# Tuning a helical minibinder against a bacterial DUF1311 protein

The starting design was a 63-residue minibinder with three helices, seated against a bacterial DUF1311 domain-containing protein. Every structure and outcome here was computed, and none was measured.

Target sequence: MPLFALALFLQSAEPVSCPGVDTPSVDACASADLAAADAELNRYYQAAMRRLRSEGEEQTAKELVEAQRAWIRYRDAECGSVYQNWSGGTIRTLMGITCRTRLTKLRTHVIWSHWLTYMDSTPPILPRPDLTSVLPDKAREARP

Starting binder sequence: MKRRFDAGNPEDEALFQELFRELVEAVRSGEVINKAEAYAFLQRLMRDEDDVDAEDVIGKFFQ

This is the structural model for those sequences.
């Protein structure tokens, strides 16, 4: 009965619904977007590490670990600067969080491009990441 | 000419809340990513406003 009771208890702590700007907290919804982007990045990063290790690319794998650590520091610094730039604004926290989400989605694509594709027509190990939310629709509509 | 934003006025507060809602959605969707785009976005929303000074309302988002 303990596992059954634990499952029931966990089900009573449902996450905040985020159907738009009329949710309980703007920052909580943006944080959920970031958490989803972080999880997706980790999925791609781990797939890249598995591929490199399976191919005997141990030095490459070591350097990718260091690249990821440096990238995390870069993301924090860059988006910290965005946050400070909005120091007097009502959407300061939102801008800092969405900066992190955008950079995280871009990083996922870089990892995919470098490590999860093939030189020939073999399908990639994971799907090409969707960058729609990072590339404004206005840029697509303005094409000649 | 146009009057200043009055936080005590319910109609002015409703206007601010609508602008805030629109801006938040634009930021989450990636339409707005910086101050220049946020400013231009709010200017477009205020284009037809004939009572409240648009610059006064918009300025509240950057203070």

The binder's first helix laid Phe20, Leu23, Val24 and Val27 on a largely hydrophobic patch formed by target Val26, Ile91, Leu94, Met95 and Thr98, while binder Arg28 paired with target Asp33. Lys35 in the second helix and Phe62 in the third both met target Trp86, and the binder's tail lay along the target loop from Gly88 to Ile91.

Each variant was built from the best design so far, the incumbent, and compared with it. Mutations always refer to the binder.

## The first helix and its neighbours

The first variant was Val24Gln/Ile33Arg. Binder Val24 had rested on target Val26 and Leu94, and Ile33, in the loop after the first helix, on target Arg102. This variant's predicted binding was weaker than the starting design's, and it could not be placed reliably. Either mutation could be responsible, since one put a polar amide into a greasy patch and the other brought a positive charge toward an arginine.

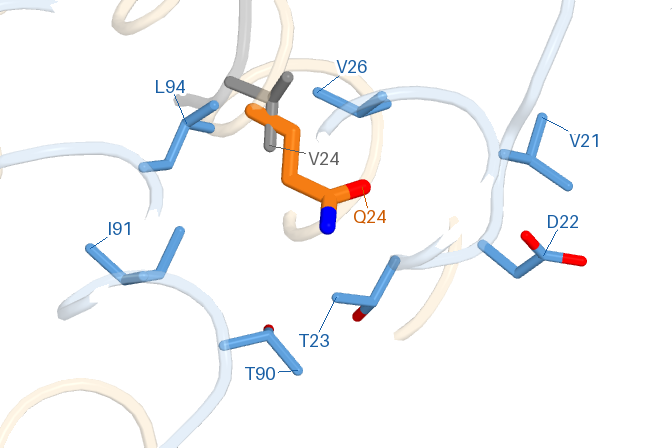
Val24Gln, with the old side chain in gray, the new one in orange, and target residues including Val26, Ile91 and Leu94 in blue. Only one of the repeated predictions is pictured each time, with dashes for its possible hydrogen bonds; a bond that most other predictions lack is treated as absent in the text.

Arg21Trp/Lys60His replaced an arginine lying against target Val21 and a lysine that grazed target Thr90. It yielded a binder expected to grip just as firmly as the incumbent, and was not kept. The tryptophan spread over target Gly20, Val21, Asp22 and Val26, while the histidine stayed marginal. Covering more surface brought no evident net benefit.

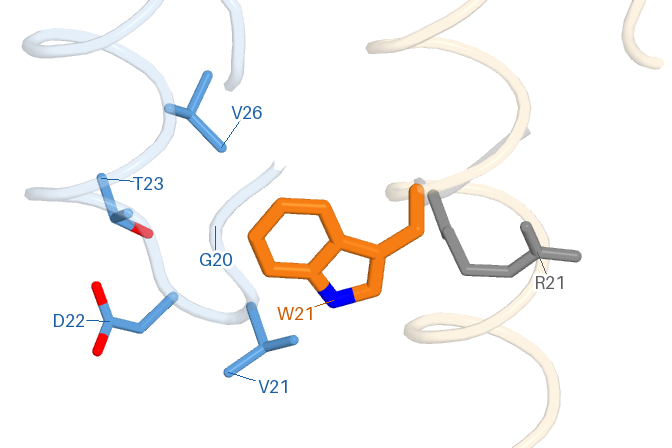
Arg21Trp beside target Gly20, Val21, Asp22 and Val26.

Arg28Tyr/Ile33Arg changed the arginine that touched target Cys29 and formed a salt bridge with Asp33, along with the isoleucine on target Arg102. The prediction was that binding went sharply down, with no dependable placement. Tyrosine cannot replace a charge pair, which may explain why this pairing fared worse than the earlier one containing Ile33Arg.

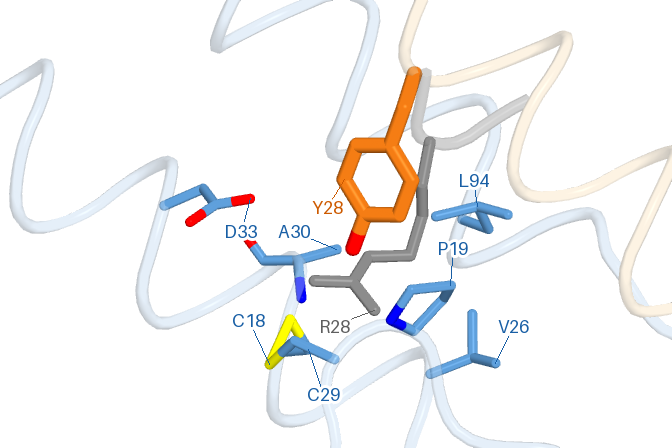
Arg28Tyr near target Cys29, Ala30 and Asp33.

## The tail and the central loop

Phe61Leu/Phe62Ile replaced two rings in the third helix, the first skimming target Trp86, Gly89 and Thr90 and the second resting on Trp86. Modelled binding was on par with the incumbent's, so the starting design stayed. Binder Ile62 kept the tryptophan contact, Leu61 made backbone hydrogen bonds with target Thr90 and Ile91, and binder Lys60 gained one with Thr90. Binder Phe20 lost touch with target Val26, however, so gains and losses may have cancelled.

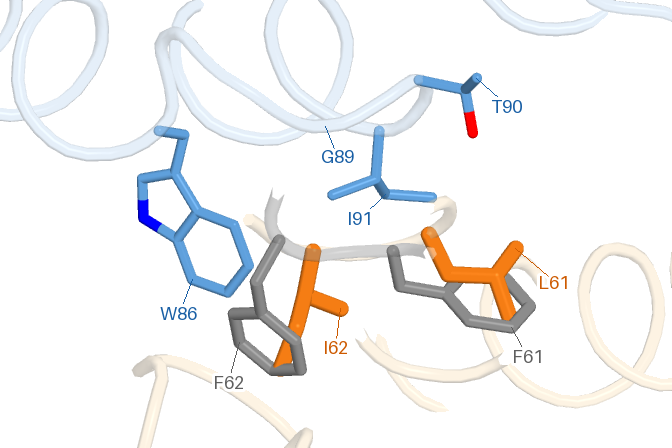
Phe61Leu/Phe62Ile with target Trp86, Gly89, Thr90 and Ile91.

Gln63Asn shortened the terminal residue, whose backbone had hydrogen-bonded to that of target Gly88. It yielded a binder predicted to grip more firmly, which became the incumbent. The asparagine only brushed target Gly88 and Gly89, so the contacts did not explain the gain.

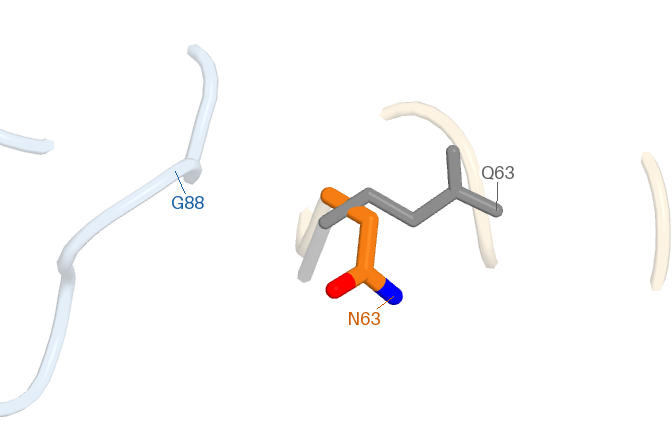
Gln63Asn next to target Gly88.

Val27Met/Gly30Tyr enlarged a valine seated among target Leu94, Met95 and Thr98 and a loop glycine that lightly met target Ser133 and Pro136. Computed binding fell steeply, and no convincing complex emerged. Methionine may have overfilled a snug site, or the loop may have needed glycine's small size and flexibility.

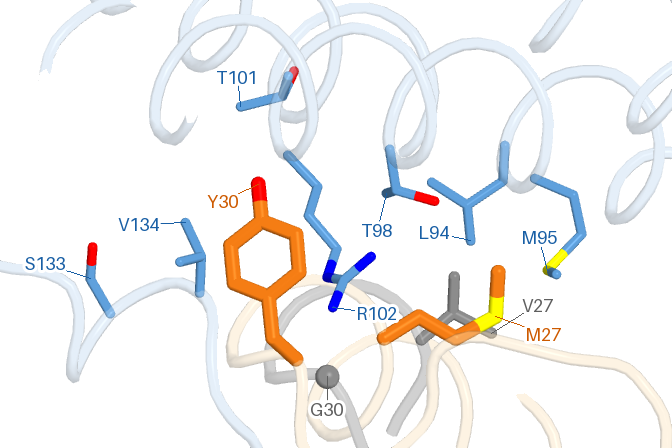
Val27Met/Gly30Tyr with target Leu94, Met95, Thr98 and Ser133.

Ile33Thr/Asn63Gln altered the residue on target Arg102 and restored glutamine where the asparagine had brushed target Gly88 and Gly89. This variant's predicted binding was weaker than the incumbent's. The threonine still reached Arg102, and the glutamine leaned on Gly88. Because the reversion undid a known gain, the threonine need not have been at fault.

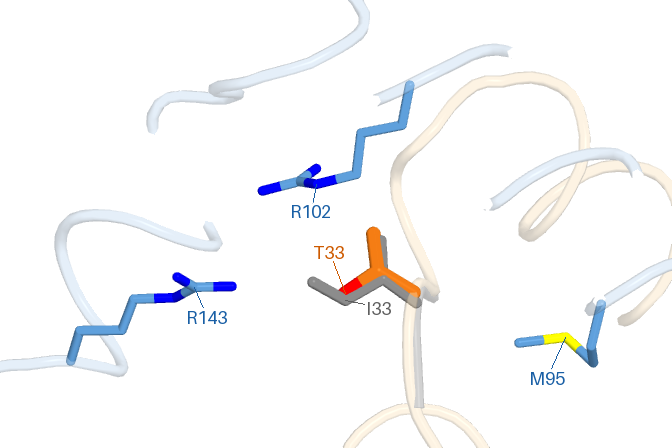
Ile33Thr near target Met95, Arg102 and Arg143.

## Around target Trp86 and Asp33

Lys35Ile replaced a lysine that lay along target Asn85 and Trp86 and hydrogen-bonded to the Asn85 backbone. The resulting binder was expected to grip far less firmly, and its position became uncertain. As a lone mutation, this one could be assigned the loss. Isoleucine probably lacked both the reach and the donor group that let lysine pack and hydrogen-bond at once.

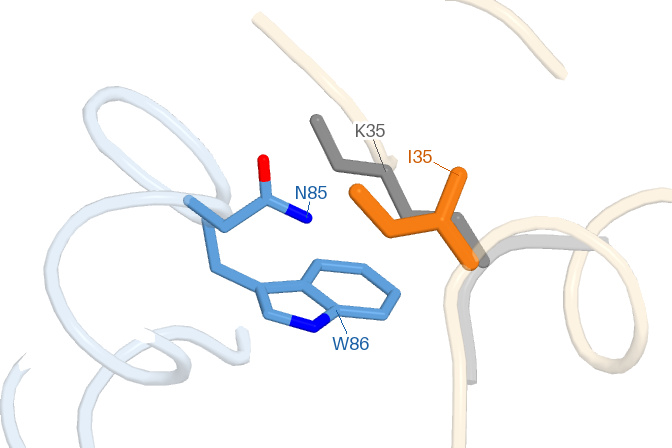
Lys35Ile beside target Asn85 and Trp86.

Arg28Asp/Phe62Trp reversed the charge facing target Asp33 and enlarged the ring against target Trp86. Predicted binding was far down, without a trustworthy arrangement to inspect. Repulsion between the aspartates was a plausible cause, although crowding by the new tryptophan could have contributed.

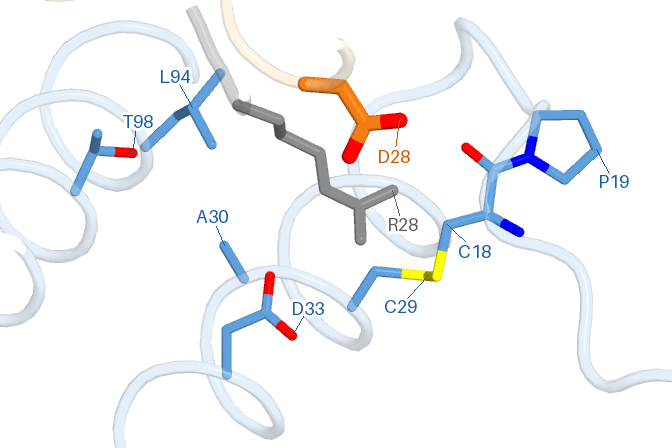
Arg28Asp with target Cys29, Ala30 and Asp33.

Arg28Glu/Asn34Tyr put a longer acid at the same salt bridge and changed a loop asparagine that grazed target Trp86 and Met95. Its computed binding was much weaker than the incumbent's, again with no reliable placement. Both acids had come with a second mutation, but their shared result suggested that negative charge was unwelcome opposite target Asp33.

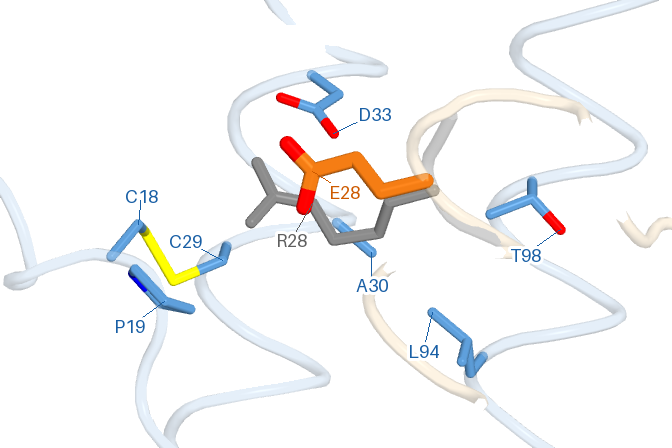
Arg28Glu, with the variant laid onto the earlier design's pose, near target Cys29 and Asp33.

## Along the target's Thr90 loop and nearby helices

Phe16Tyr/Phe62Ile added a hydroxyl to a ring that just reached target Thr90 and trimmed the side chain on target Trp86. It yielded a binder modelled to grip more firmly, and both mutations were carried forward. Binder Tyr16 now hydrogen-bonded to Thr90, as did the backbone of binder Lys60. Ile62 stayed on the tryptophan, while binder Arg21 left target Val21. Phe62Ile had earlier been part of a neutral pair, making the hydroxyl an attractive explanation, but neither mutation was tested alone.

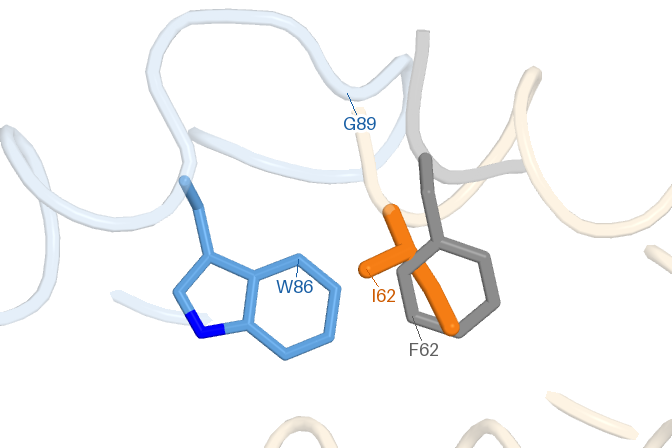
Phe62Ile beside target Trp86 and Gly89.

Phe61Thr replaced a ring that made only glancing contact with target Trp86, Gly89, Thr90 and Ile91. The prediction had binding sharply down. The binder shifted, and the threonine found no steady partner. Binder Tyr16 and Lys60 lost their hydrogen bonds to target Thr90, and binder Phe20 left target Val26, although binder Arg21 regained target Val21. Since leucine had been tolerated here, a sizeable hydrophobic side chain probably helped hold its neighbours in position.

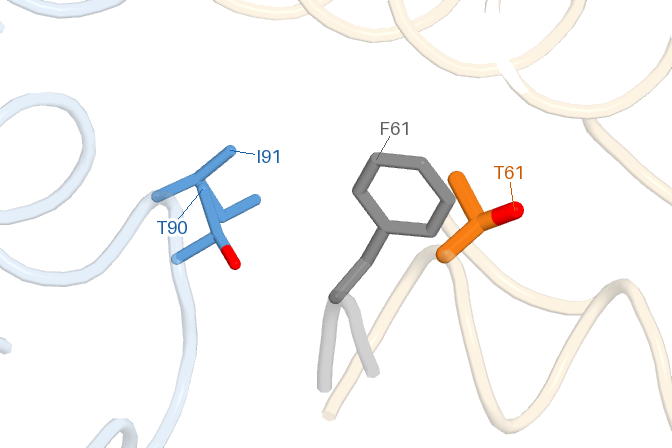
Phe61Thr near target Thr90 and Ile91.

Ser29Ala removed a hydroxyl at the end of the first helix, in faint contact with target Ser133. Predicted binding was on par with the incumbent's, and the variant was set aside. Alanine kept the faint contact and binder Arg21 returned to target Val21. The hydroxyl apparently contributed little.

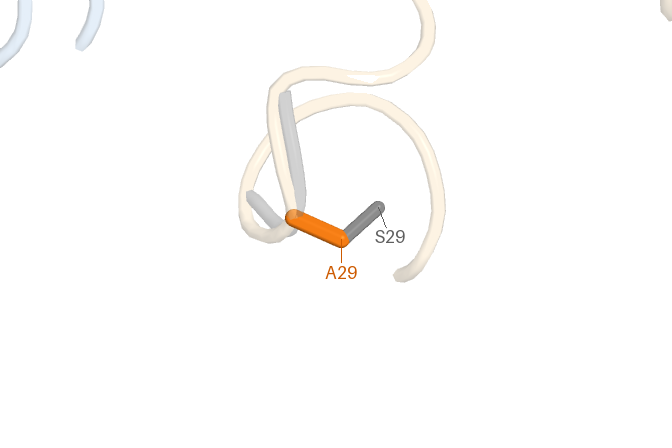
Ser29Ala, with no target residue close enough to be drawn.

Val27Lys/Lys35Asn changed both the valine among target Leu94, Met95 and Thr98 and the lysine on target Asn85 and Trp86. This binder was expected to grip far less firmly, and no credible docking was found. Burying a charge is costly, and asparagine may have been too short to do the lysine's job, so either could have caused the drop.

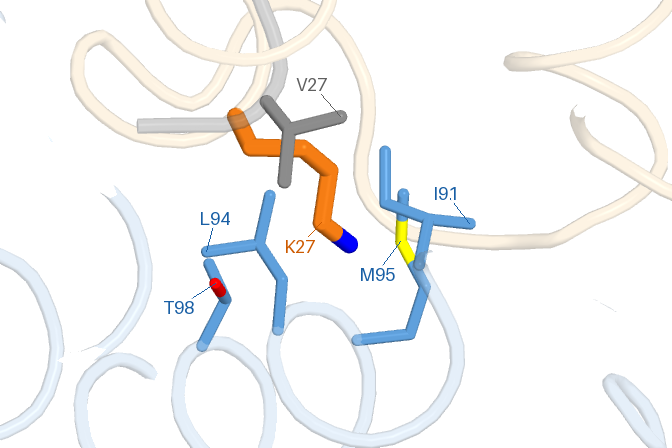
Val27Lys among target Ile91, Leu94, Met95 and Thr98.

Lys60Arg exchanged basic side chains at a residue whose backbone hydrogen-bonded to that of target Thr90. Computed binding was flat, and lysine stayed. Arginine made the same bond, as one might expect of an interaction that used only main-chain atoms.

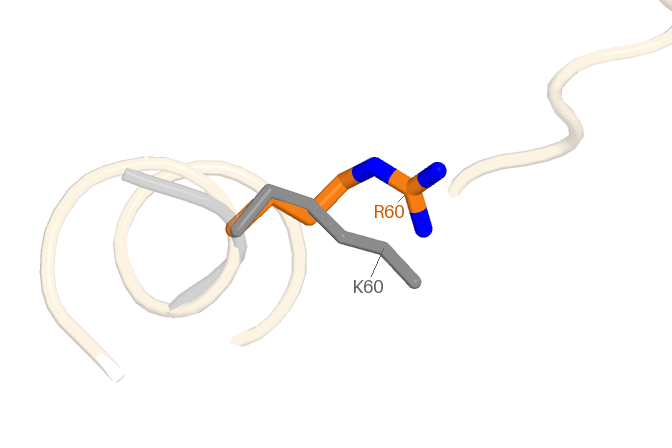
Lys60Arg, with no target residue near enough to appear.

## The first helix and the rim of the interface

Glu31Leu made a loop residue hydrophobic where glutamate had no consistent target contact. The variant's modelled binding matched the incumbent's, so it was not adopted. Leucine settled against target Lys138 and Glu141, and binder Glu37 gained a salt bridge with that lysine. These peripheral contacts may have been too exposed to solvent to add much.

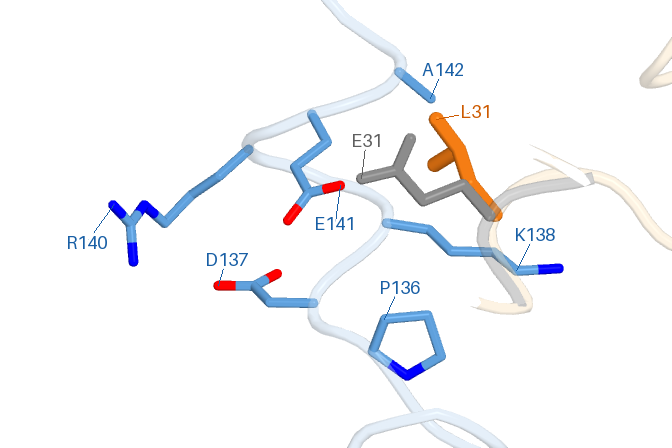
Glu31Leu with target Asp137, Lys138 and Glu141.

Tyr16Phe/Arg28Lys made conservative changes to the hydrogen-bond partner of target Thr90 and the salt-bridge partner of target Asp33. It yielded a binder predicted to grip less firmly. Each new side chain only skimmed its former partner, and the packing against target Cys29 disappeared. Both losses may have mattered, and keeping the positive charge had not been enough to keep the salt bridge.

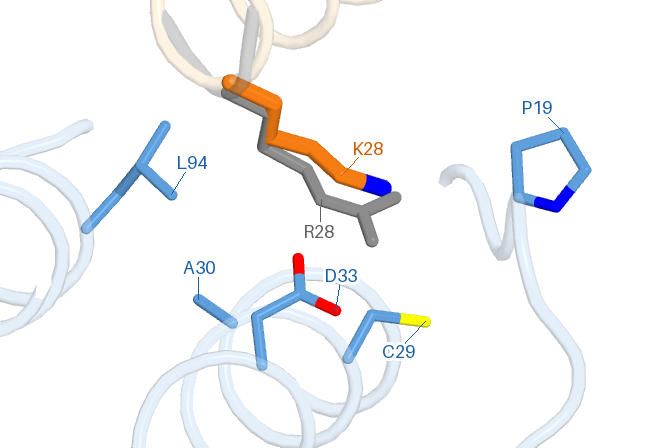
Arg28Lys near target Cys29, Ala30 and Asp33.

Glu22Pro/Ser29Ala put proline at a first-helix position with no steady target contact and again replaced the serine grazing target Ser133. Predicted binding was up, and this variant became the incumbent. Proline found no target partner either, and alanine still only grazed Ser133. Ser29Ala alone had been neutral, which pointed to the proline, by itself or together with the alanine. Proline usually disturbs a helix and might have adjusted its shape, but the contacts offered no explanation.

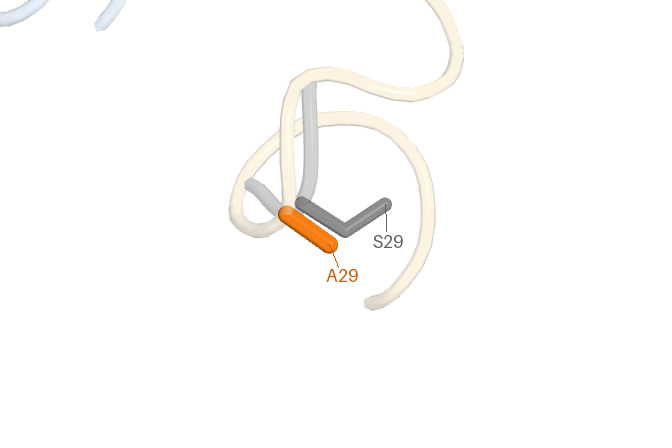
The Ser29Ala mutation of Glu22Pro/Ser29Ala, with no target residue close enough to be drawn.

Phe20His put a smaller, more polar ring where phenylalanine lay against target Asp22, Val26 and Ile91. Its computed binding was on par with the incumbent's, and phenylalanine was retained. Histidine made only light contact with Val26 and Ile91, suggesting that close packing at this position was not essential.

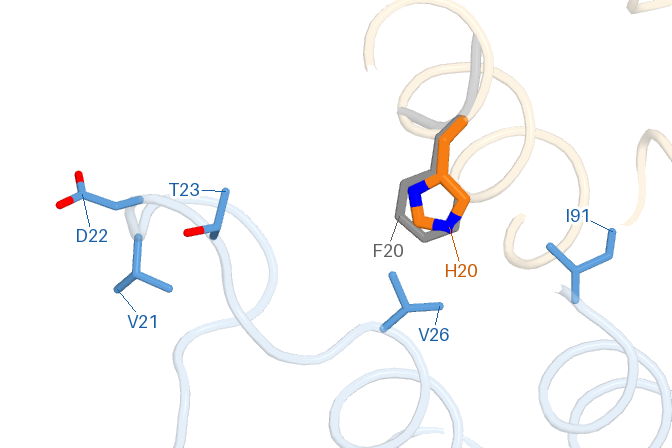
Phe20His beside target Asp22, Val26 and Ile91.

## The interface as a whole

The best design carried Phe16Tyr/Glu22Pro/Ser29Ala/Phe62Ile/Gln63Asn. Its predicted binding was far stronger than the starting design's, and its interface was modelled with confidence.

Final binder sequence: MKRRFDAGNPEDEALYQELFRPLVEAVRAGEVINKAEAYAFLQRLMRDEDDVDAEDVIGKFIN

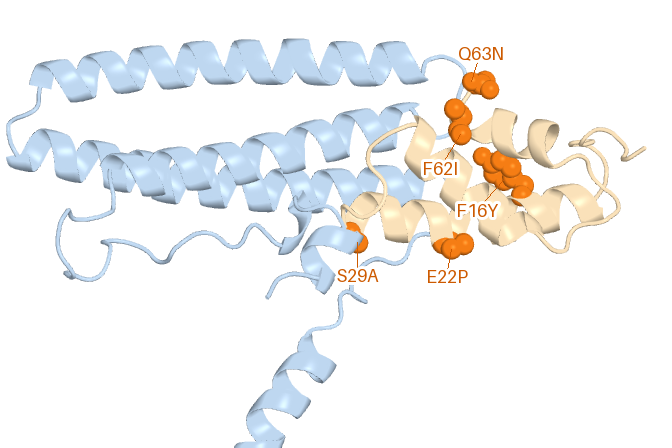
The final complex, with the target in pale blue, the binder in pale orange, and side chains that differ from the start as orange spheres.

The predictions favored a hydrophobic first-helix face, with binder Leu23 on target Ile91 and compact valines at binder positions 24 and 27 around target Leu94. Binder Ile33 continued that surface onto target Arg102. They also favored long basic side chains on either side: binder Arg28 for target Asp33, and binder Lys35 for target Asn85 and Trp86. Of these positions, only Lys35 was tested alone, though every variant that replaced Arg28 fared worse.

At target Thr90, the preferred arrangement was a hydrogen bond from binder Tyr16 plus backbone bonds from binder positions 60 and 61. Position 60 accepted several side chains, whereas 61 appeared to need hydrophobic bulk, and isoleucine at 62 sufficed against target Trp86. Binder Asn63 and the Pro22/Ala29 pair were favored for unclear reasons, so they may not transfer to another scaffold.

The predictions argued against acids opposite target Asp33, polar or longer replacements for the central valines, shorter side chains at binder position 35, and a small polar residue at 61. Extra contacts at the edges, from binder positions 21 and 31, brought no predicted gain.